The target was a DUF2281 domain-containing protein from the Bacteroidota/Chlorobiota group of bacteria. Its site was mostly helical, a mix of charged and nonpolar side chains, and the binder was a nanobody. Every structure and every effect on binding described here came from computation, not experiment.

Target sequence: MTRAEQTRLFEDLAPLQVRMSPKDGETFAALLQRHKDEEELDAHSSERLRQLHSAYKPAKNRQELELLWQKIASGRKDVS

Starting nanobody: QVQLVESGGGLVQAGGSLRLSCAASGRYLSIYVFGWFRQAPGKEREFVAAIRWSGGSPYYADSVKGRFTISRDNAKNTVYLQMNSLKPEDTAVYYCAATTRYYGVRSPSTYDYWGQGTQVTVSS

The predicted pose of the binder on its target:
Amino acid sequence: MTRAEQTRLFEDLAPLQVRMSPKDGETFAALLQRHKDEEELDAHSSERLRQLHSAYKPAKNRQELELLWQKIASGRKDVS
Amino acid sequence: QVQLVESGGGLVQAGGSLRLSCAASGRYLSIYVFGWFRQAPGKEREFVAAIRWSGGSPYYADSVKGRFTISRDNAKNTVYLQMNSLKPEDTAVYYCAATTRYYGVRSPSTYDYWGQGTQVTVSS
């Protein structure tokens, strides 16, 4: 996957961390660290990132992400 | 990695204003949450405000809401804290911090990168 695509997937997923299962959260954290280290992800890692993006990406729009952000930032327990 | 350098602190009378700057350098800033924290002598580091680099509404601690404004300038890779109507209890060292964790953003332990801090002193 291109660097631009990789960056977009991480931007989409970062706000959704609170919704991830513990296992998916660990996978995401490891992939994110490689991204911050400026690594190009290999094919297996790219597929894992796409699988996470498919599983957790909201289908909608920026307004849904904004509402989630406000719940996260306020510390509200209901962040679904 | 991200490096953060604060500036703009100083001495100001109560009711006055200051603008703090946090110059950020590094890659992939768009995935980061940026926060301002403050620490007065003998107290624990306290959350002040947070903003996503990618955009969206800021979030503020109740003690500063309506008086402080956090913002960012994408062209300068800089996060700002505009502090108005300053009170003596706002006296503290102010820290800029950054994290890629979108949870617990009001906790200092969530943040991986910190600036050196800038002193703000508000005299009565």
């Amino acid at each position: 996957m291109t660097r631009a695509e990789q960056t977009r997937l991480f931007e989409d997923l970062a706000p959704l961390q609170v919704r991830m299962s513990p296992k998916d959260g660990e996978t995401f954290a490891a992939l994110l660290q490689r991204h911050k280290d400026e690594e190009e992800l290999d094919a297996h890692s790219s597929e894992r990132l796409r699988q996470l993006h498919s599983a957790y990406k909201p289908a909608k729009n920026r307004q849904e992400l904004e509402l989630l952000w406000q719940k996260i930032a306020s510390g509200r327990k209901d962040v679904s | 990695q991200v490096q953060l350098v604060e500036s703009g602190g100083g001495l100001v009378q109560a009711g006055g204003s200051l603008r703090l700057s946090c110059a950020a350098s590094g890659r992939y800033l768009s995935i980061y949450v940026f926060g301002w924290f403050r620490q007065a002598p003998g107290k624990e580091r306290e959350f002040v405000a947070a903003i996503r680099w990618s955009g969206g509404s800021p979030y503020y601690a109740d003690s500063v809401k309506g008086r402080f404004t956090i913002s960012r300038d994408n062209a300068k890779n800089t996060v700002y804290l505009q502090m108005n109507s300053l009170k003596p209890e706002d006296t503290a060292v102010y820290y800029c911090a950054a994290t890629t964790r979108y949870y617990g953003v009001r906790s200092p332990s969530t943040y991986d990168y910190w600036g050196q801090g800038t002193q703000v002193t508000v005299s009565s």

Residues are numbered sequentially along each chain, without antibody conventions. Each mutant was made from the baseline, the best design up to that point, and the starting nanobody held that role first.

The first mutant combined I31E in CDR1 with G56R in CDR2. I31 rested against the target's F10 and E11, while G56 only grazed its E66. When these edits were introduced, predicted binding declined sharply, and the model could not place the nanobody with confidence. A carboxylate beside an aromatic ring and another glutamate was plausibly a poor fit, though G56R may have contributed.

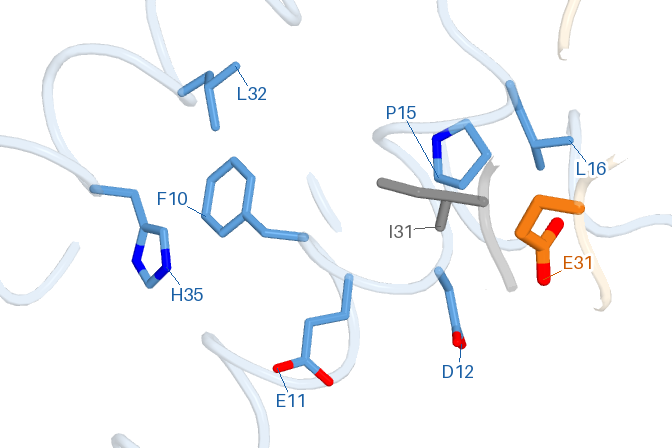
I31E near the target's F10, E11 and L32, with the old side chain in gray, the new one in orange and target residues in blue. The close-ups each come from a single predicted structure, whose polar contacts are dashed; the text counts only contacts that most of the models share.

Next came G56P and Y59I, both in CDR2. G56 sat at the fringe of the target's E66, and Y59 lay against its A73 and S74. The model suggested this variant was likely to bind far less avidly than the baseline, and gave no reliable pose. Proline restricts a backbone that glycine leaves flexible, and isoleucine lacks tyrosine's flat ring, so either could have been responsible.

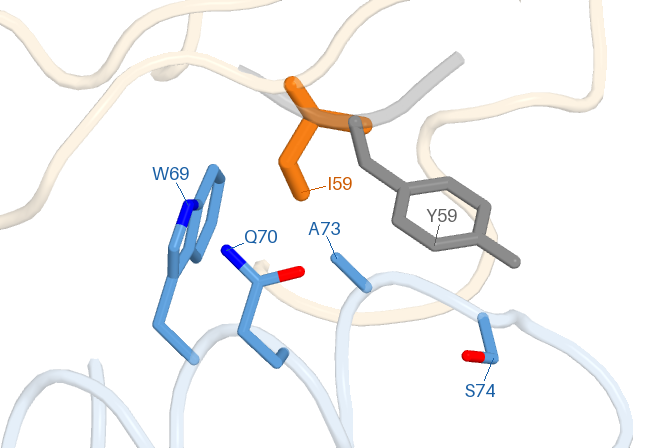
Y59I beside the target's W69, Q70, A73 and S74.

Y28D and V33Y changed CDR1. Y28 hydrogen-bonded to the target's R3 and leaned on R3, H35 and E38, while V33 touched its W69. In predicted binding, the variant underperformed the baseline badly, with no trustworthy placement. Aspartate may have been repelled by E38, or tyrosine may have been too bulky beside W69.

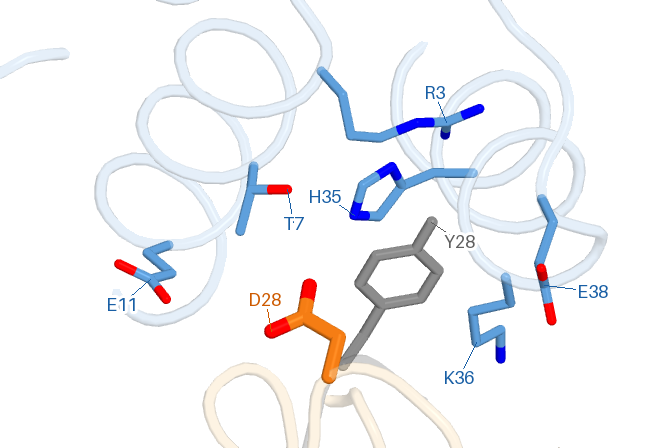
Y28D, laid onto the earlier design's pose, near the target's R3, H35 and E38.

Another mutant paired I51L with Y59N. I51 just brushed the target's W69, and Y59 covered its A73 and S74. In silico, the pair lowered affinity. L51 remained peripheral, while N59 hydrogen-bonded to the target's Q70 and kept A73 but lost S74. The nanobody's A50 also left W69. The new hydrogen bond may have been poor compensation for losing a broad ring.

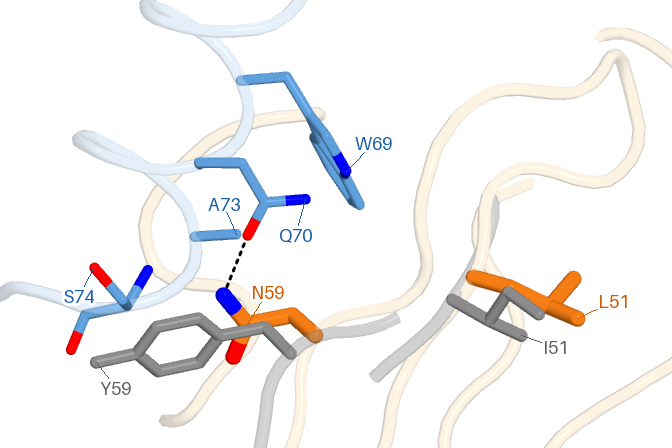
Y59N and I51L with the target's W69, Q70, A73 and S74.

I31R was then tried with R52Y. I31 contacted the target's F10 and E11, and R52, in CDR2, lay against its W69 and formed a salt bridge with its E66. The edits appeared to impair predicted binding severely, leaving the pose uncertain. Both charges had now fared poorly at position 31, hinting at a nonpolar preference, although each came with a second edit.

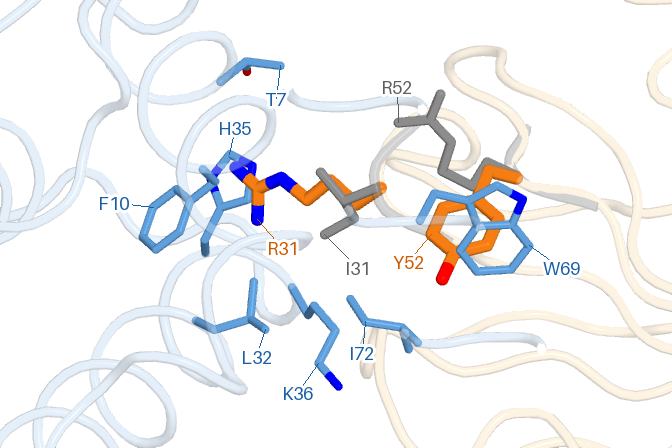
R52Y and I31R, laid onto the earlier design's pose, among the target's F10, L32, H35 and W69.

The next mutant carried S30R in CDR1 and R101K in CDR3. S30 touched and hydrogen-bonded to the target's E11, while R101 made only glancing contact with its Q17. In the modelled complex, this variant bound more favorably and became the baseline. R30 lay against E11, and K101 stayed marginal. The nanobody's Y28 traded its hydrogen bond to R3 for one to E38 and reached K36, while I31 shifted from F10 to A14. A positive charge beside E11 was a plausible benefit, but the edits were not tested separately.

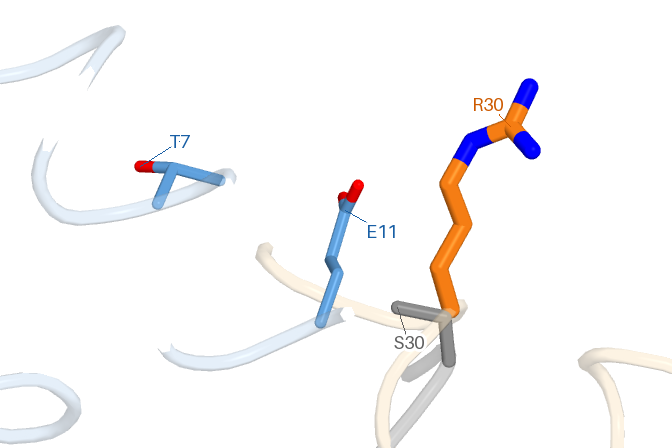
S30R next to the target's T7 and E11.

V105I was a single edit in CDR3. V105 sat against the target's W69 and A73, with a backbone hydrogen bond to A73. When the edit was introduced, predicted binding improved, and it was carried forward. I105 touched the same residues, although that hydrogen bond disappeared, as did one between the nanobody's G104 and the target's I72. The contacts did not explain the gain, but the slightly larger side chain may have filled this nonpolar patch better.

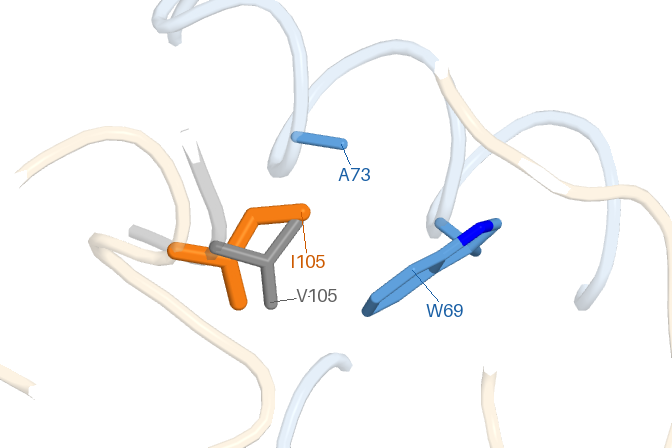
V105I against the target's W69 and A73.

T100R and Y103F followed, also in CDR3. T100 touched the target's L32 and K36, hydrogen-bonded to K36 and bonded through its backbone to Q17. Y103 skimmed the target's Q17 and I72. This variant was predicted to bind much less avidly than the baseline, and no dependable pose emerged. A long, positive arginine beside K36 seemed the likelier culprit, since Y103F removed only a hydroxyl.

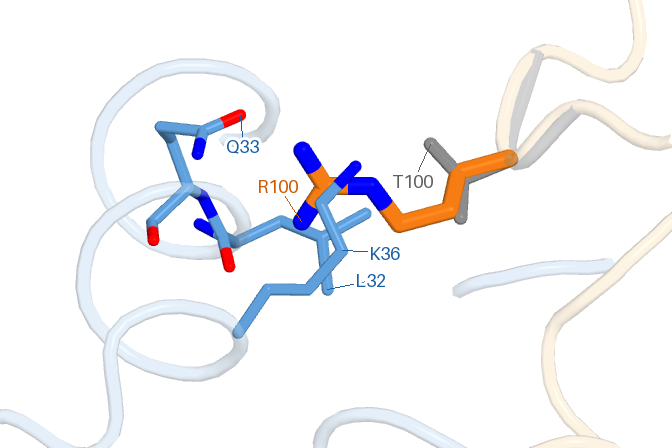
T100R, laid onto the earlier design's pose, by the target's L32, Q33 and K36.

V33W and S57F introduced aromatic rings in CDR1 and CDR2. V33 touched the target's W69, and S57 made hydrogen bonds with its E66, W69 and Q70. The variant's computed binding fell far short of the baseline's, and its position on the target was unresolved. As with V33Y, crowding around W69 was a possible cause, though phenylalanine also removed the hydroxyl of S57.

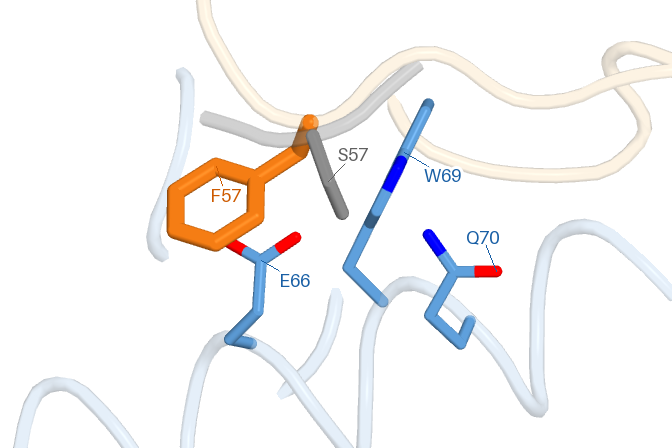
S57F, laid onto the earlier design's pose, near the target's E66, W69 and Q70.

I31L came with R52D. I31 now touched the target's E11, A14 and L32, while R52 still lay on W69 and paired with E66. In silico, the edits raised affinity, and both joined the baseline. L31 settled against F10 and E11, and D52 kept W69 without the salt bridge. The nanobody's S57 gave up its hydrogen bonds to E66 but packed against W69, and its Y102 and Y103 gained the target's I72 and Q17, respectively. The salt bridge was apparently dispensable, and repacking may have outweighed its loss.

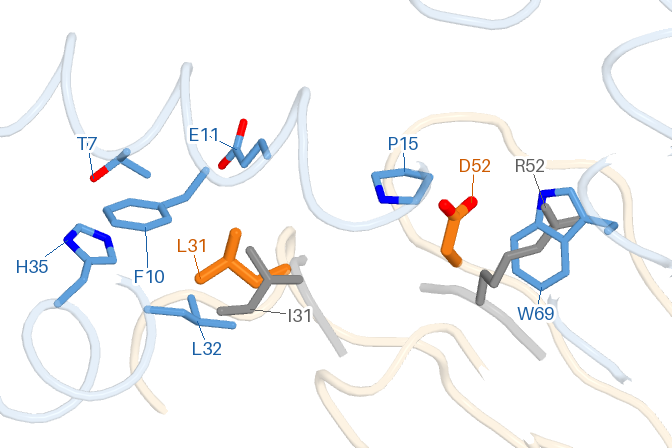
I31L and R52D with the target's F10, E11, L32 and W69.

The next pair was V33N and I51V. In this baseline V33 only lightly touched the target's W69, and I51 had no consistent contact. The edits appeared to weaken modelled binding greatly. N33 actually pressed against W69 and V51 grazed it, while the nanobody's G104 lost its backbone bond to the target's I72, which had returned in the baseline. Burying a polar amide against tryptophan may have been costly, or valine may have supported CDR2 less well.

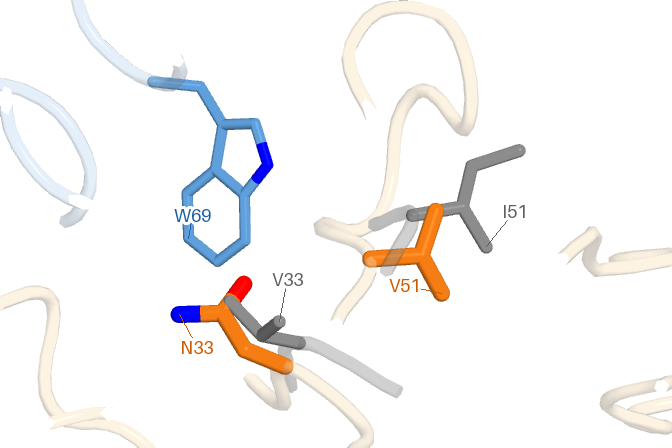
V33N and I51V around the target's W69.

S57L was combined with K101N. S57 lay against the target's L65 and W69, and K101 was at the edge of its Q17. In the modelled complex, the variant bound less favorably than the baseline. L57 spread across R62, L65, E66 and W69, and N101 stayed peripheral. In CDR3, however, Y102 and I105 lost the target's I72, and R106 lost a hydrogen bond to its A73. Those losses may have offset the leucine's reach, but neither edit could be blamed alone.

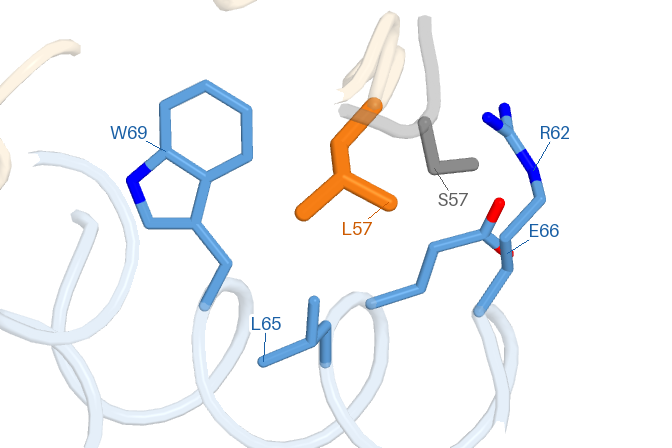
S57L alongside the target's R62, L65, E66 and W69.

D52T and Y102V came next. D52 touched the target's W69, while Y102 in CDR3 spanned its A14, P15, W69 and I72. When both edits were introduced, predicted binding dropped steeply. T52 kept W69, but V102 moved to Q17 and V18, and the nanobody's G104 and I105 lost I72. Valine was probably too short to bridge the helices as tyrosine had.

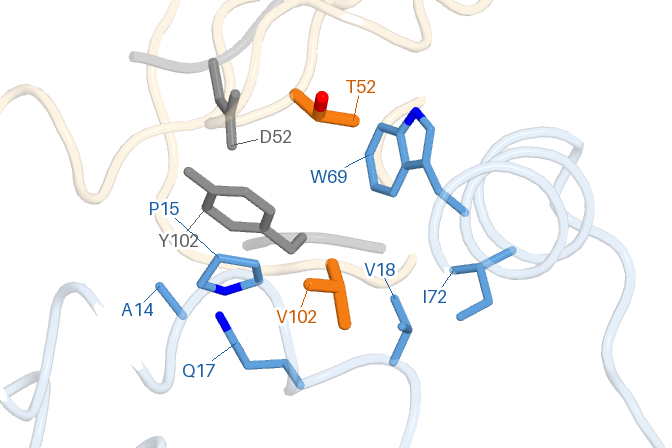
Y102V and D52T among the target's A14, P15, Q17, V18, W69 and I72.

Y28T was tested alone. Y28 lay along the target's H35, K36 and E38, with a hydrogen bond to E38. The variant was expected to bind less avidly than the baseline. T28 retained only a faint contact with H35, and the nanobody's Y102 slipped from W69 toward Q17. Threonine offered a hydroxyl too, but seemingly lacked the reach and surface that tyrosine's ring provided.

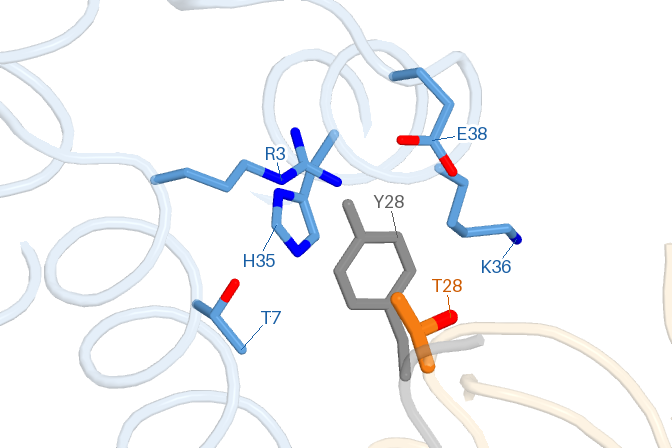
Y28T near the target's H35, K36 and E38.

K101Q and G104F altered CDR3. K101 scarcely met the target's Q17, whereas G104 made backbone-to-backbone hydrogen bonds with its I72 and S74. In predicted binding, this variant trailed the baseline by a wide margin. Q101 remained marginal, F104 touched the target's V79 in place of those bonds, and the nanobody's Y102 lost I72. Glycine probably let the loop approach the target's backbone more closely than phenylalanine could.

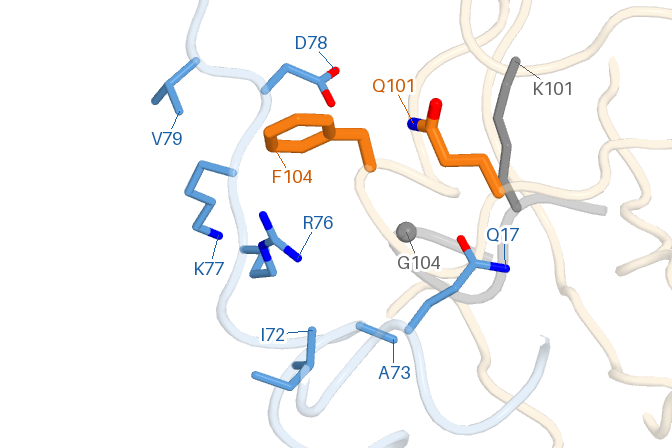
G104F and K101Q with the target's Q17, I72, A73 and V79.

Y28E was paired with D52N. Y28 held the target's H35, K36 and E38, and D52 touched its W69. In silico, affinity fell substantially. E28 formed a salt bridge with R3 and hydrogen bonds to T7 and H35, but let go of K36 and E38. N52 had no lasting contact, and the nanobody's G104 lost its bond to I72. The new polar links apparently could not make up for these losses.

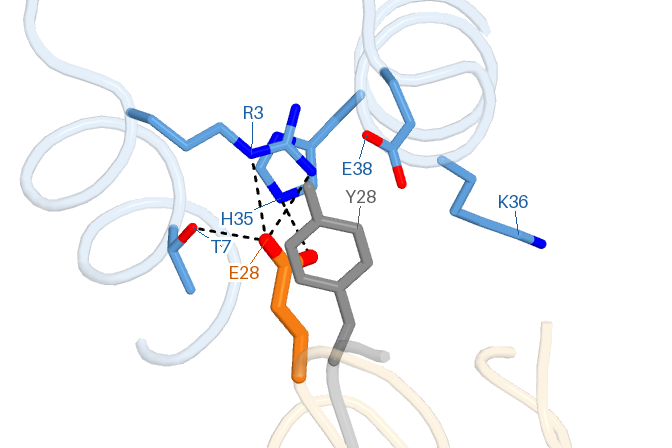
Y28E among the target's R3, T7, H35, K36 and E38.

D52M was tried together with S57L. D52 rested on the target's W69, and S57 on its L65 and W69. The edits appeared to improve predicted binding, and both were kept. M52 reached P15, L65 and W69, while L57 touched L65, E66 and W69 and bonded to W69 through its backbone. The nanobody's Q1 also picked up the target's K36 and D37, though CDR3 lost some contact with W69 and I72. Since S57L had accompanied a decline earlier, its value may have depended on its partner, with methionine and leucine together forming a nonpolar cover for L65 and W69.

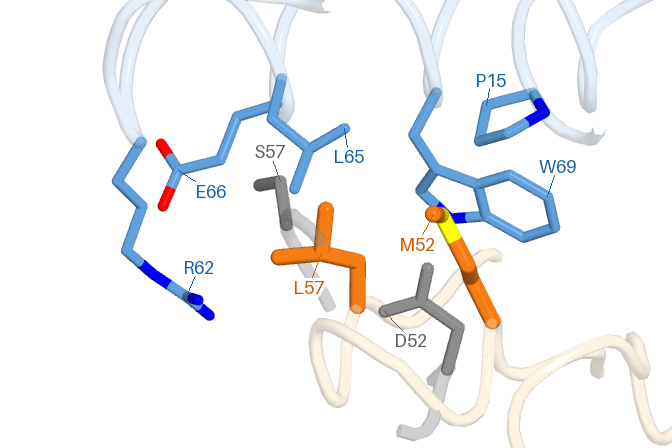
S57L and D52M around the target's P15, L65, E66 and W69.

That mutant was the best design overall. It carried S30R, I31L, R52M (by way of aspartate), S57L, R101K and V105I, and was predicted to bind far better than the start, with a confidently modelled interface.

Final nanobody: QVQLVESGGGLVQAGGSLRLSCAASGRYLRLYVFGWFRQAPGKEREFVAAIMWSGGLPYYADSVKGRFTISRDNAKNTVYLQMNSLKPEDTAVYYCAATTKYYGIRSPSTYDYWGQGTQVTVSS

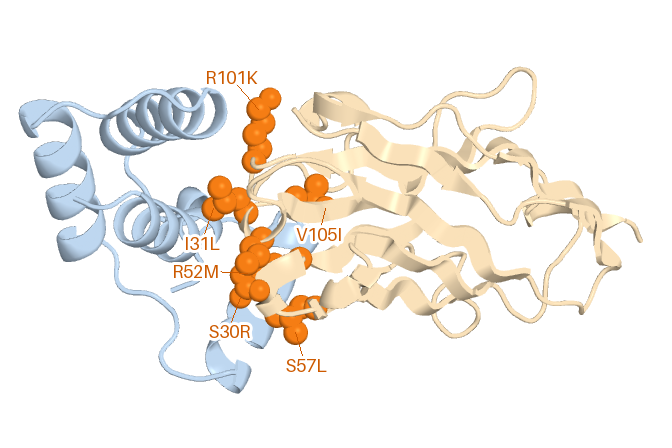
The whole final complex, with the target in pale blue, the nanobody in pale orange and side chains that differ from the start as orange spheres.

For this target, the predictions favored a largely nonpolar surround for W69 and its neighbors P15, L65 and A73. The nanobody supplied it with a small valine at 33, methionine at 52 together with leucine at 57, and isoleucine at 105. Tyrosine was favored at 28 for the target's H35, K36 and E38, at 59 for A73 and S74, and at 102 for A14, P15 and I72. Leucine at 31 suited the target's F10, and a compact threonine at 100 hydrogen-bonded to Q17 and K36. Positive charges fitted at 27 and 30, where arginines ended up in salt bridges with the target's E38 and E11.

The predictions disfavored charge at nanobody position 31, large rings or a polar amide at 33, arginine at 100, and replacing the glycines at 56 and 104. They also went against swapping those tyrosines for smaller residues, even when a new hydrogen bond or salt bridge resulted. Most of these lessons came from paired edits and remained inferences. Only the predicted gain from V105I and the predicted loss from Y28T were isolated, and both pointed toward side chains large enough to cover their patch of the target.